# Redesigning a minibinder for a Mesorhizobium carrier protein

The binder covers a largely helical surface of its target, a carrier domain-containing protein from Mesorhizobium sp. Leucine and valine side chains lie exposed there, with loops and a few acidic residues around them. The binder itself is a helical protein of 80 residues.

Target sequence: MGGMKLIREVYTGVDWPLLDSFGEHRPSRLMQDQVTEAIYAAIEEVNLQLPHEQRLEKSLQTRFFGPDGSGLDSLGLVNLIVLVEQKVEEHAGKSISLVNDEVMSLSDSPFESVAKLSNFITSQLQS

Starting binder: SSEELMERLKNQFKGPNGEEIYERAIEKIKDAGLEVSPELEEILEMDYDEMIDALESEDIEKISLFLELLDAAYDKLRGR

Predicted starting complex, target first:
């Protein structure tokens, strides 16, 4: 029976985050990996528009901003937000907004690092 | 430097996704809920063509006001 394996191949590039057509549950780790890859794709595009010394590493530990102006400036952060929203929609097929009343009320910024942003976006997509 | 920043703005807003990036940036700034002066409010109402005209004419006053607005929104977006 090739249905389970064929369906996976036929669905190249797009997986449902929680359940596939096999009837098997997809772990939320797959969605988190898709979100992290979307963030990395956004970082690559942001880096094309940044001076070399301001370019971001594609790593879970990468910080988007730090004290005293390390990391992205205001233009860079807005650009990142727009691109992440675009890439997440492309990768996960669902639109999100990273600037809204919920985000603005958080005491712990989701924009501190790639890992925090990935966790935040994944939770938004699963809610 | 100011020359570097002007170059970045031109590359970003005149580039392949520039119109969408500009329109989304304005939307995100408005969503940040800033209190703005009437002068800055006029900048918020600029459409893409007006921003491009300002960049091409190197209208330093308009560009400086836009950057002031961006910096204020950036502080707010960091969860100030």

Every structure and every effect on binding described here comes from computation, not experiment. Each candidate is made from the working design, the best so far, and compared with it. All substitutions are in the binder.

## 1. Arg8Trp

What does Arg8Trp do in helix 1?

Prediction: The candidate is a poorer predicted binder. Arginine forms a salt bridge with target Asp73 and lies against target Leu75. Tryptophan keeps only the leucine contact, so the lost charge pair is the likely cost.

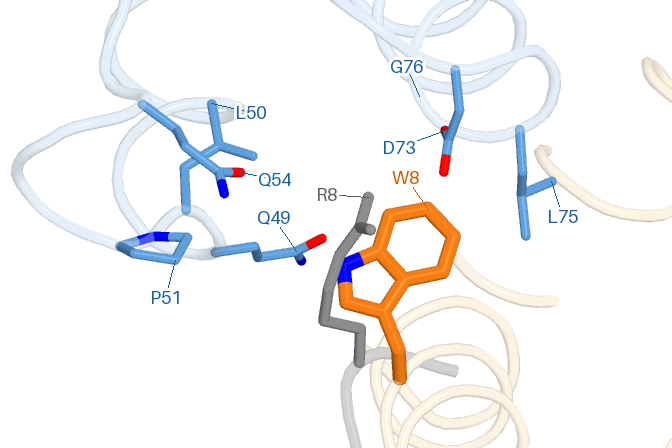
Arg8Trp near target Asp73 and Leu75, with the old side chain gray, the new one orange and target residues blue. Dashes in these pictures mark polar contacts in a single prediction; some don't hold up in repeat predictions, and the text doesn't count them.

## 2. Arg24Phe and Leu77Lys

How does Arg24Phe in helix 2 fare alongside Leu77Lys in helix 5?

Prediction: Together they give a poorer predicted binder, which cannot be placed reliably on the target. Originally, Arg24 meets target Val82 and Glu85, while the binder's Leu77 rests on target Leu77 and Met104. Lysine may suit those nonpolar neighbors badly, but either substitution could be responsible.

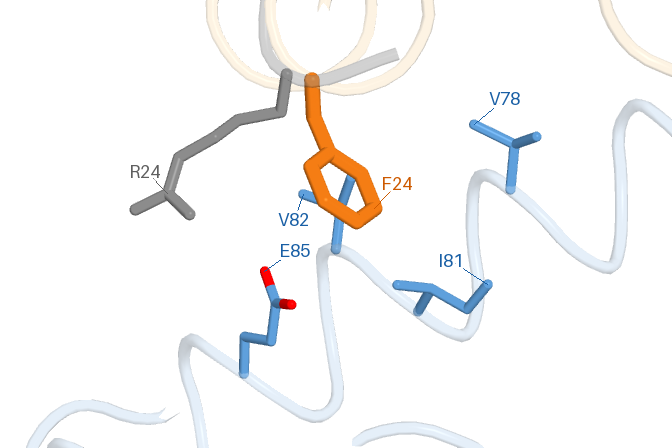
Arg24Phe, with the candidate laid onto the earlier pose, near target Val82 and Glu85.

## 3. Ala32Tyr and Arg78Ser

What follows from Ala32Tyr in helix 2 with Arg78Ser in helix 5?

Prediction: Predicted binding is about the same. Tyrosine reaches target Val99 and Met104, where alanine had no lasting contact, and serine touches target Phe65 as arginine did. The added contacts bring no net benefit, and the starting sequence remains the working design.

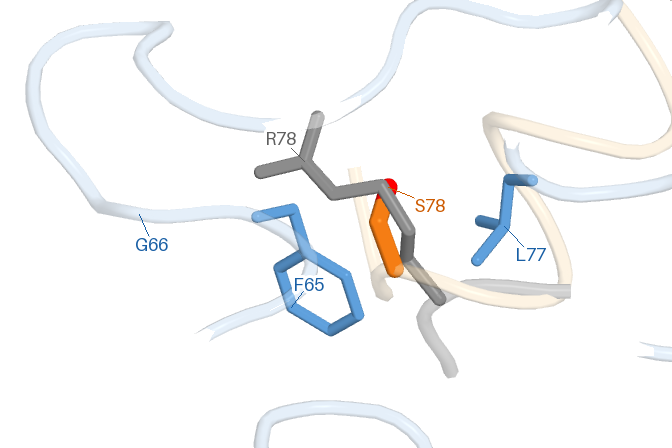
Arg78Ser beside target Phe65, Gly66 and Leu77.

## 4. Ile21Val and Leu70Ala

What if Ile21Val and Leu70Ala shorten side chains in helices 2 and 5?

Prediction: The pair makes little predicted difference. Valine loses isoleucine's contact with target Val82, and alanine only grazes target Ser74 and Leu75, which leucine covered. New helix 2 contacts with target Glu85, Gln86 and Val99 may compensate.

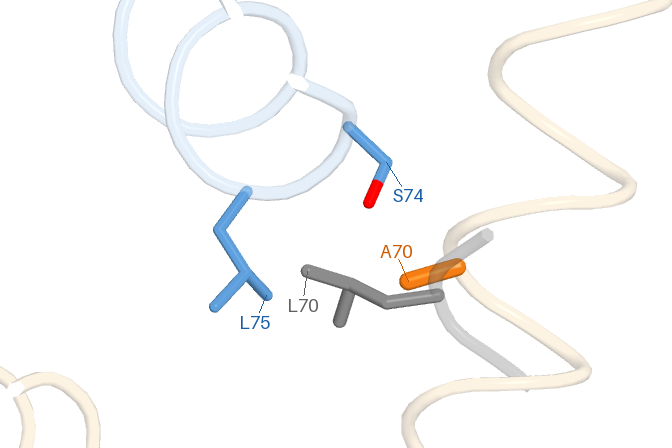
Leu70Ala beside target Ser74 and Leu75.

## 5. Gln12Phe

How does helix 1 respond to Gln12Phe?

Prediction: This is a comparable predicted binder. Phenylalanine keeps glutamine's contacts with target Leu75 and Asn79 and adds Gln49. The site appears to have room for a ring without rewarding it.

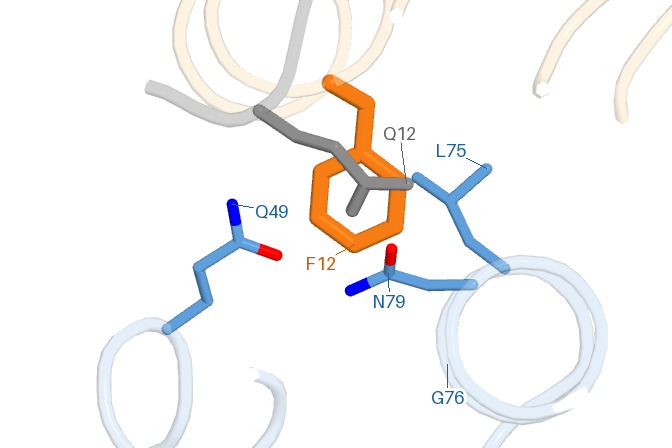
Gln12Phe among target Gln49, Leu75 and Asn79.

## 6. Arg24Val and Ala32Arg

What comes of Arg24Val and Ala32Arg, both in helix 2?

Prediction: Computed binding hardly changes. Valine still touches target Val82 but cannot keep the salt bridge to Glu85, while the new arginine reaches target Met104. That bridge seems dispensable, at least in this combination.

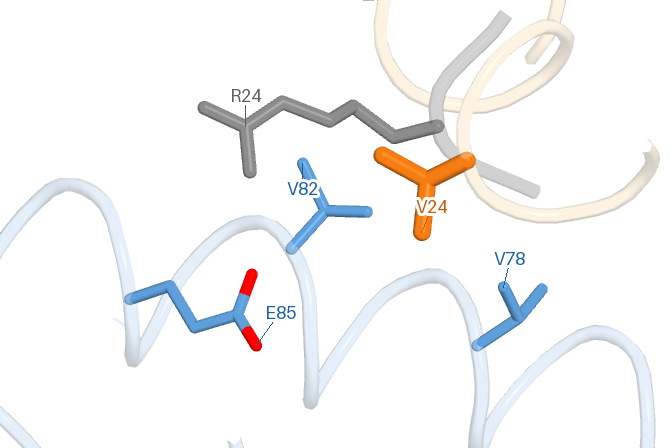
Arg24Val near target Val78, Val82 and Glu85.

## 7. Ile43Val and Arg78Met

Where do Ile43Val in helix 3 and Arg78Met in helix 5 lead?

Prediction: They make a much better predicted binder, and both enter the working design. Position 43 has no stable target contact before or after. Methionine, like arginine, lies against target Phe65, and its flexible, uncharged chain plausibly suits the aromatic ring better. The binder's Arg24 also gains a salt bridge to target Glu89. Neither substitution is tested alone, so the credit is shared.

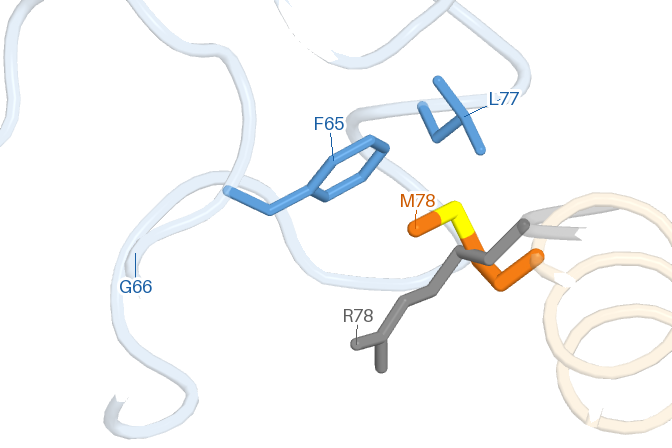
Arg78Met beside target Phe65 and Leu77.

## 8. Asn17Leu and Lys76Tyr

What happens with Asn17Leu in a loop and Lys76Tyr in helix 5?

Prediction: A much poorer predicted binder results. Both residues at position 17 merely brush the target, and tyrosine meets target Met104 as lysine did. The binder loses Arg24's bridge to target Glu89 and Asp31's contact with target Val99, though these changes hardly explain so large a drop.

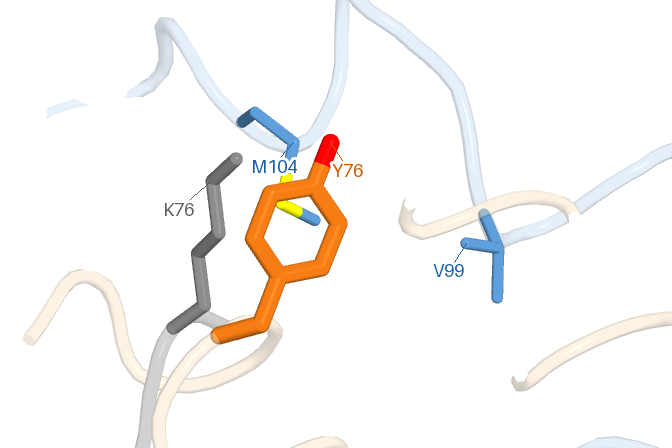
Lys76Tyr near target Val99 and Met104.

## 9. Tyr74Met

How does Tyr74Met play out in helix 5?

Prediction: It yields a better predicted binder and joins the working design. Tyrosine touched target Phe65, Asp73, Ser74 and Leu77 and hydrogen-bonded to the backbone of Leu72. Methionine keeps target Ser74 and Leu77 and turns toward Val78 and Ile81. In this setting, nonpolar packing seems to outweigh the lost hydrogen bond.

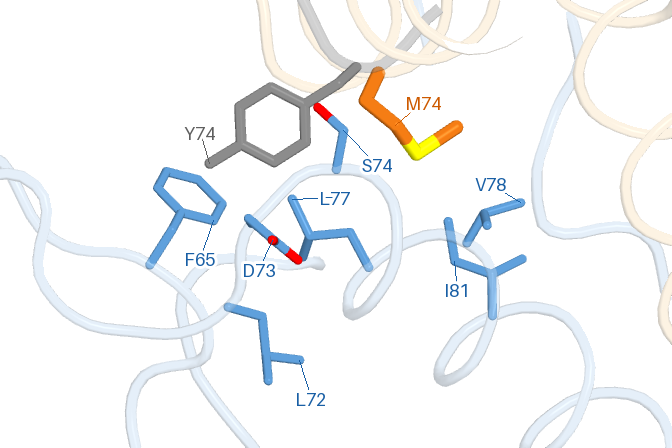
Tyr74Met among target Leu72, Ser74, Leu77, Val78 and Ile81.

## 10. Arg24Ile

What is the effect of Arg24Ile in helix 2?

Prediction: The result is a poorer predicted binder, and its pose shifts. Arginine lay along target Val82 and Gln86 and paired with Glu89, whereas isoleucine meets target Val78 and Val99. Arginine may help position this working design, although valine was tolerated in candidate 6, alongside Ala32Arg.

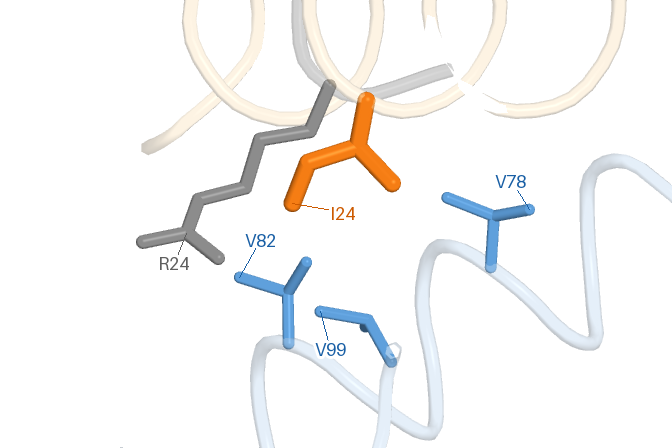
Arg24Ile, with the old binder laid onto the new pose, near target Val78, Val82 and Val99.

## 11. Ala25Ile and Leu67Arg

What do Ala25Ile in helix 2 and Leu67Arg in helix 5 bring?

Prediction: This pair is a better predicted binder, and both substitutions are carried forward. Alanine scarcely reached target Val78, but isoleucine settles against it, and the binder's Lys28 now touches it too. Position 67 makes no lasting target contact with either side chain. Fuller coverage of the valine is a plausible cause, though arginine could contribute indirectly.

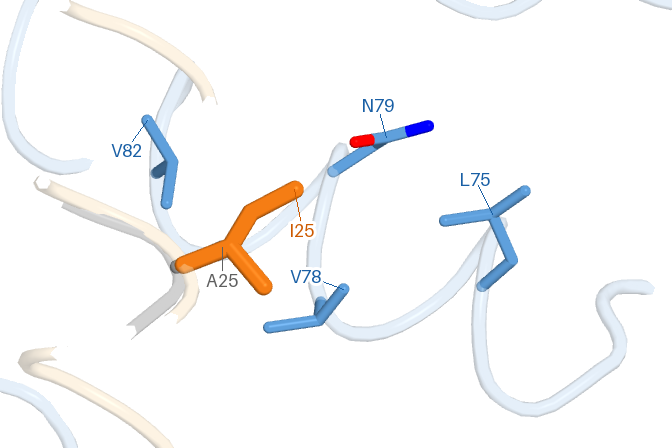
Ala25Ile near target Leu75, Val78 and Val82.

## 12. Lys28Val and Ala32Trp

How does helix 2 take Lys28Val with Ala32Trp?

Prediction: The design becomes a much poorer predicted binder. Lysine stretched across target Val78, Ile81 and Val99 and formed a salt bridge with Glu85. Valine retains only Val99. Tryptophan presses on target Val99 and Met104, which alanine just skimmed. Large residues at position 32 were tolerated earlier, so suspicion falls on losing lysine, without clearing tryptophan.

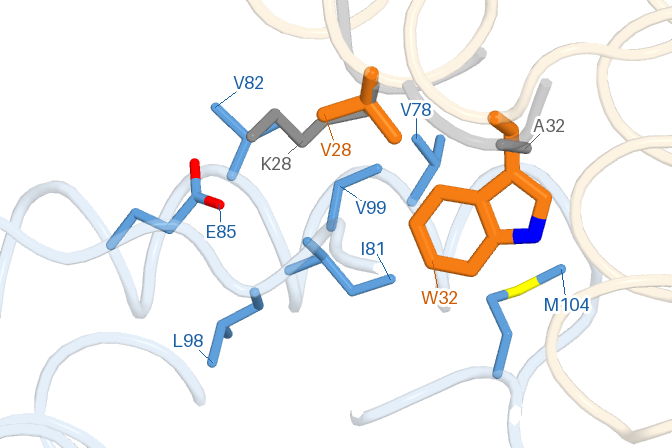
Lys28Val and Ala32Trp near target Ile81, Glu85, Val99 and Met104.

## 13. Leu70Glu

What does Leu70Glu mean for helix 5?

Prediction: Glutamate makes this a much poorer predicted binder. It keeps leucine's contacts with target Ser74, Leu75 and Val78, even adding hydrogen bonds to Ser74 and the Leu75 backbone. These probably cannot repay the cost of taking a charge out of water. Alanine's tolerance in candidate 4 also points to charge rather than loss of leucine.

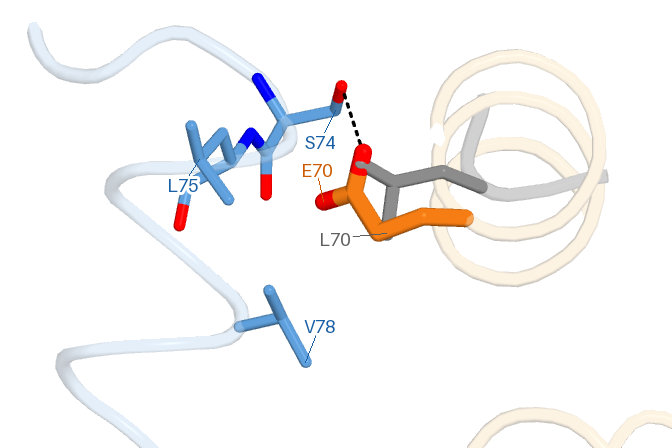
Leu70Glu against target Ser74, Leu75 and Val78.

## 14. Arg24Met and Leu77Phe

What happens when Arg24Met in helix 2 accompanies Leu77Phe in helix 5?

Prediction: The combination is a much poorer predicted binder. Methionine keeps target Val82 but loses Gln86. Phenylalanine keeps target Val99 and Met104 but loses Phe111, perhaps because a rigid ring fits less deeply than leucine. Their separate effects are unknown.

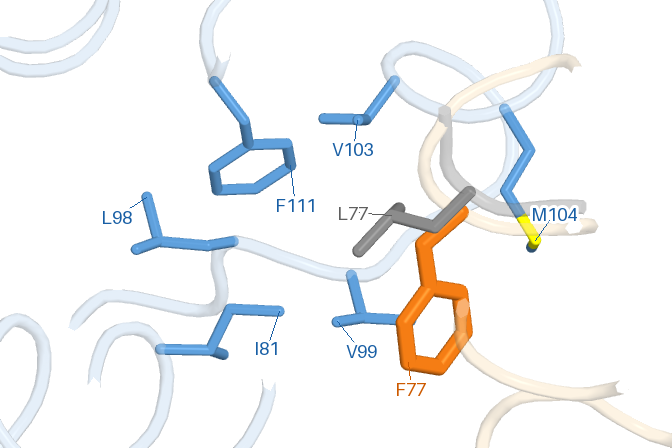
Leu77Phe among target Val99, Met104 and Phe111.

## 15. Gln12Met and Lys76Ile

How do Gln12Met in helix 1 and Lys76Ile in helix 5 compare with the working design?

Prediction: They produce a poorer predicted binder. Methionine touches target Leu75 and Asn79 but gives up the hydrogen bond glutamine now makes to Asn79. Isoleucine hardly reaches target Met104, where lysine rested. Since phenylalanine was tolerated at position 12, the loss of lysine may matter more.

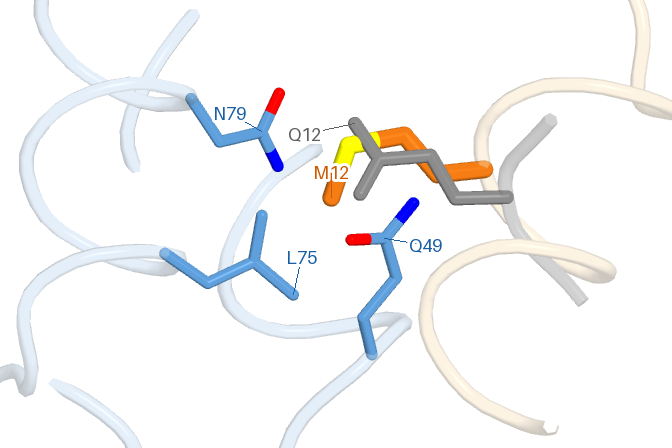
Gln12Met near target Gln49, Leu75 and Asn79.

## 16. Asp47Ser and Asp49Glu

What about Asp47Ser in a loop and Asp49Glu in helix 4?

Prediction: Modelled binding is essentially unchanged. Neither position holds a target contact before or after, which probably explains the indifference.

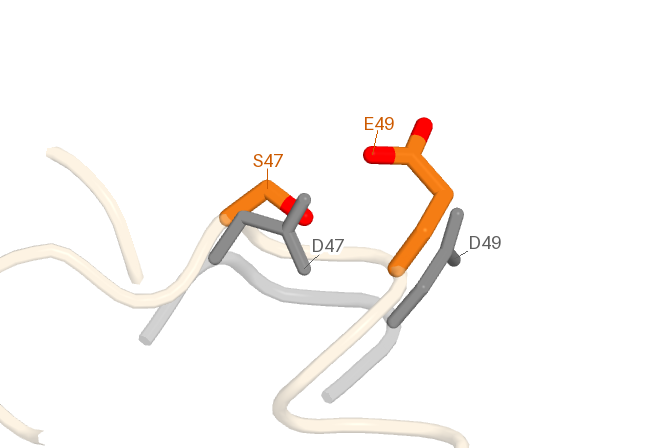
Asp47Ser and Asp49Glu, with no target residue near enough to draw.

## 17. Ile25Met and Met74Tyr

What results from Ile25Met in helix 2 with Met74Tyr in helix 5?

Prediction: The candidate is a similar predicted binder, so the working design stands. Methionine at 25 extends beyond target Val78 to Leu75, Asn79 and Val82. The restored tyrosine gives up target Val78 and Ile81 and regains Asp73. Given candidate 9, a gain at position 25 may offset a loss at 74.

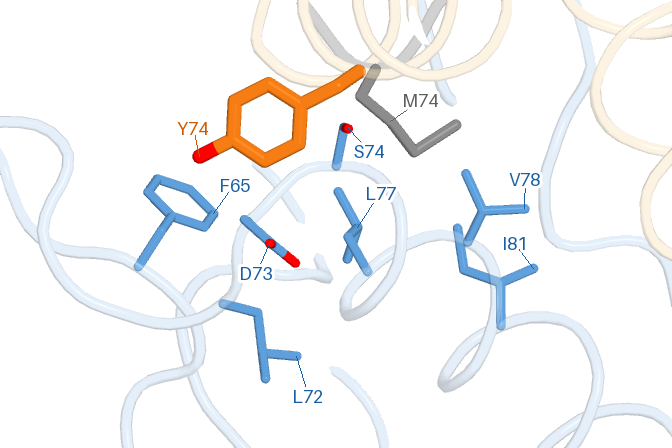
Met74Tyr among target Asp73, Ser74, Leu77, Val78 and Ile81.

## What this target wants from a binder

The best design is candidate 11, a much better predicted binder than the start. It carries Ala25Ile, Ile43Val, Leu67Arg, Tyr74Met and Arg78Met.

Final binder: SSEELMERLKNQFKGPNGEEIYERIIEKIKDAGLEVSPELEEVLEMDYDEMIDALESEDIEKISLFRELLDAAMDKLMGR

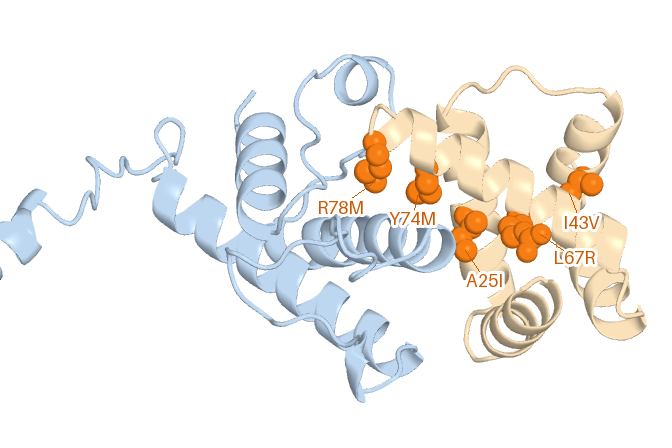
The final complex, with the target pale blue, the binder pale orange and side chains that differ from the start as orange spheres.

The predictions favor a nonpolar center built from aliphatic side chains. The binder's Ile25, Leu70 and Met74 cover target Val78, its Leu77 meets target Val99, Met104 and Phe111, and its Met78 lies against target Phe65, Leu77 and Phe111.

Around that center, they favor long, positively charged residues. The binder's Arg8 pairs with target Asp73, and its Lys28 crosses nonpolar surface to reach target Glu85. Arg24 and Lys76 also look worth keeping, though much of that evidence comes from paired substitutions.

The clearest things to avoid are a negative charge at binder position 70 and a trade of Arg8's salt bridge for aromatic bulk. Lysine and phenylalanine at binder position 77 are also suspect. Extra contacts alone, as at positions 12 and 32, do not ensure better predicted binding.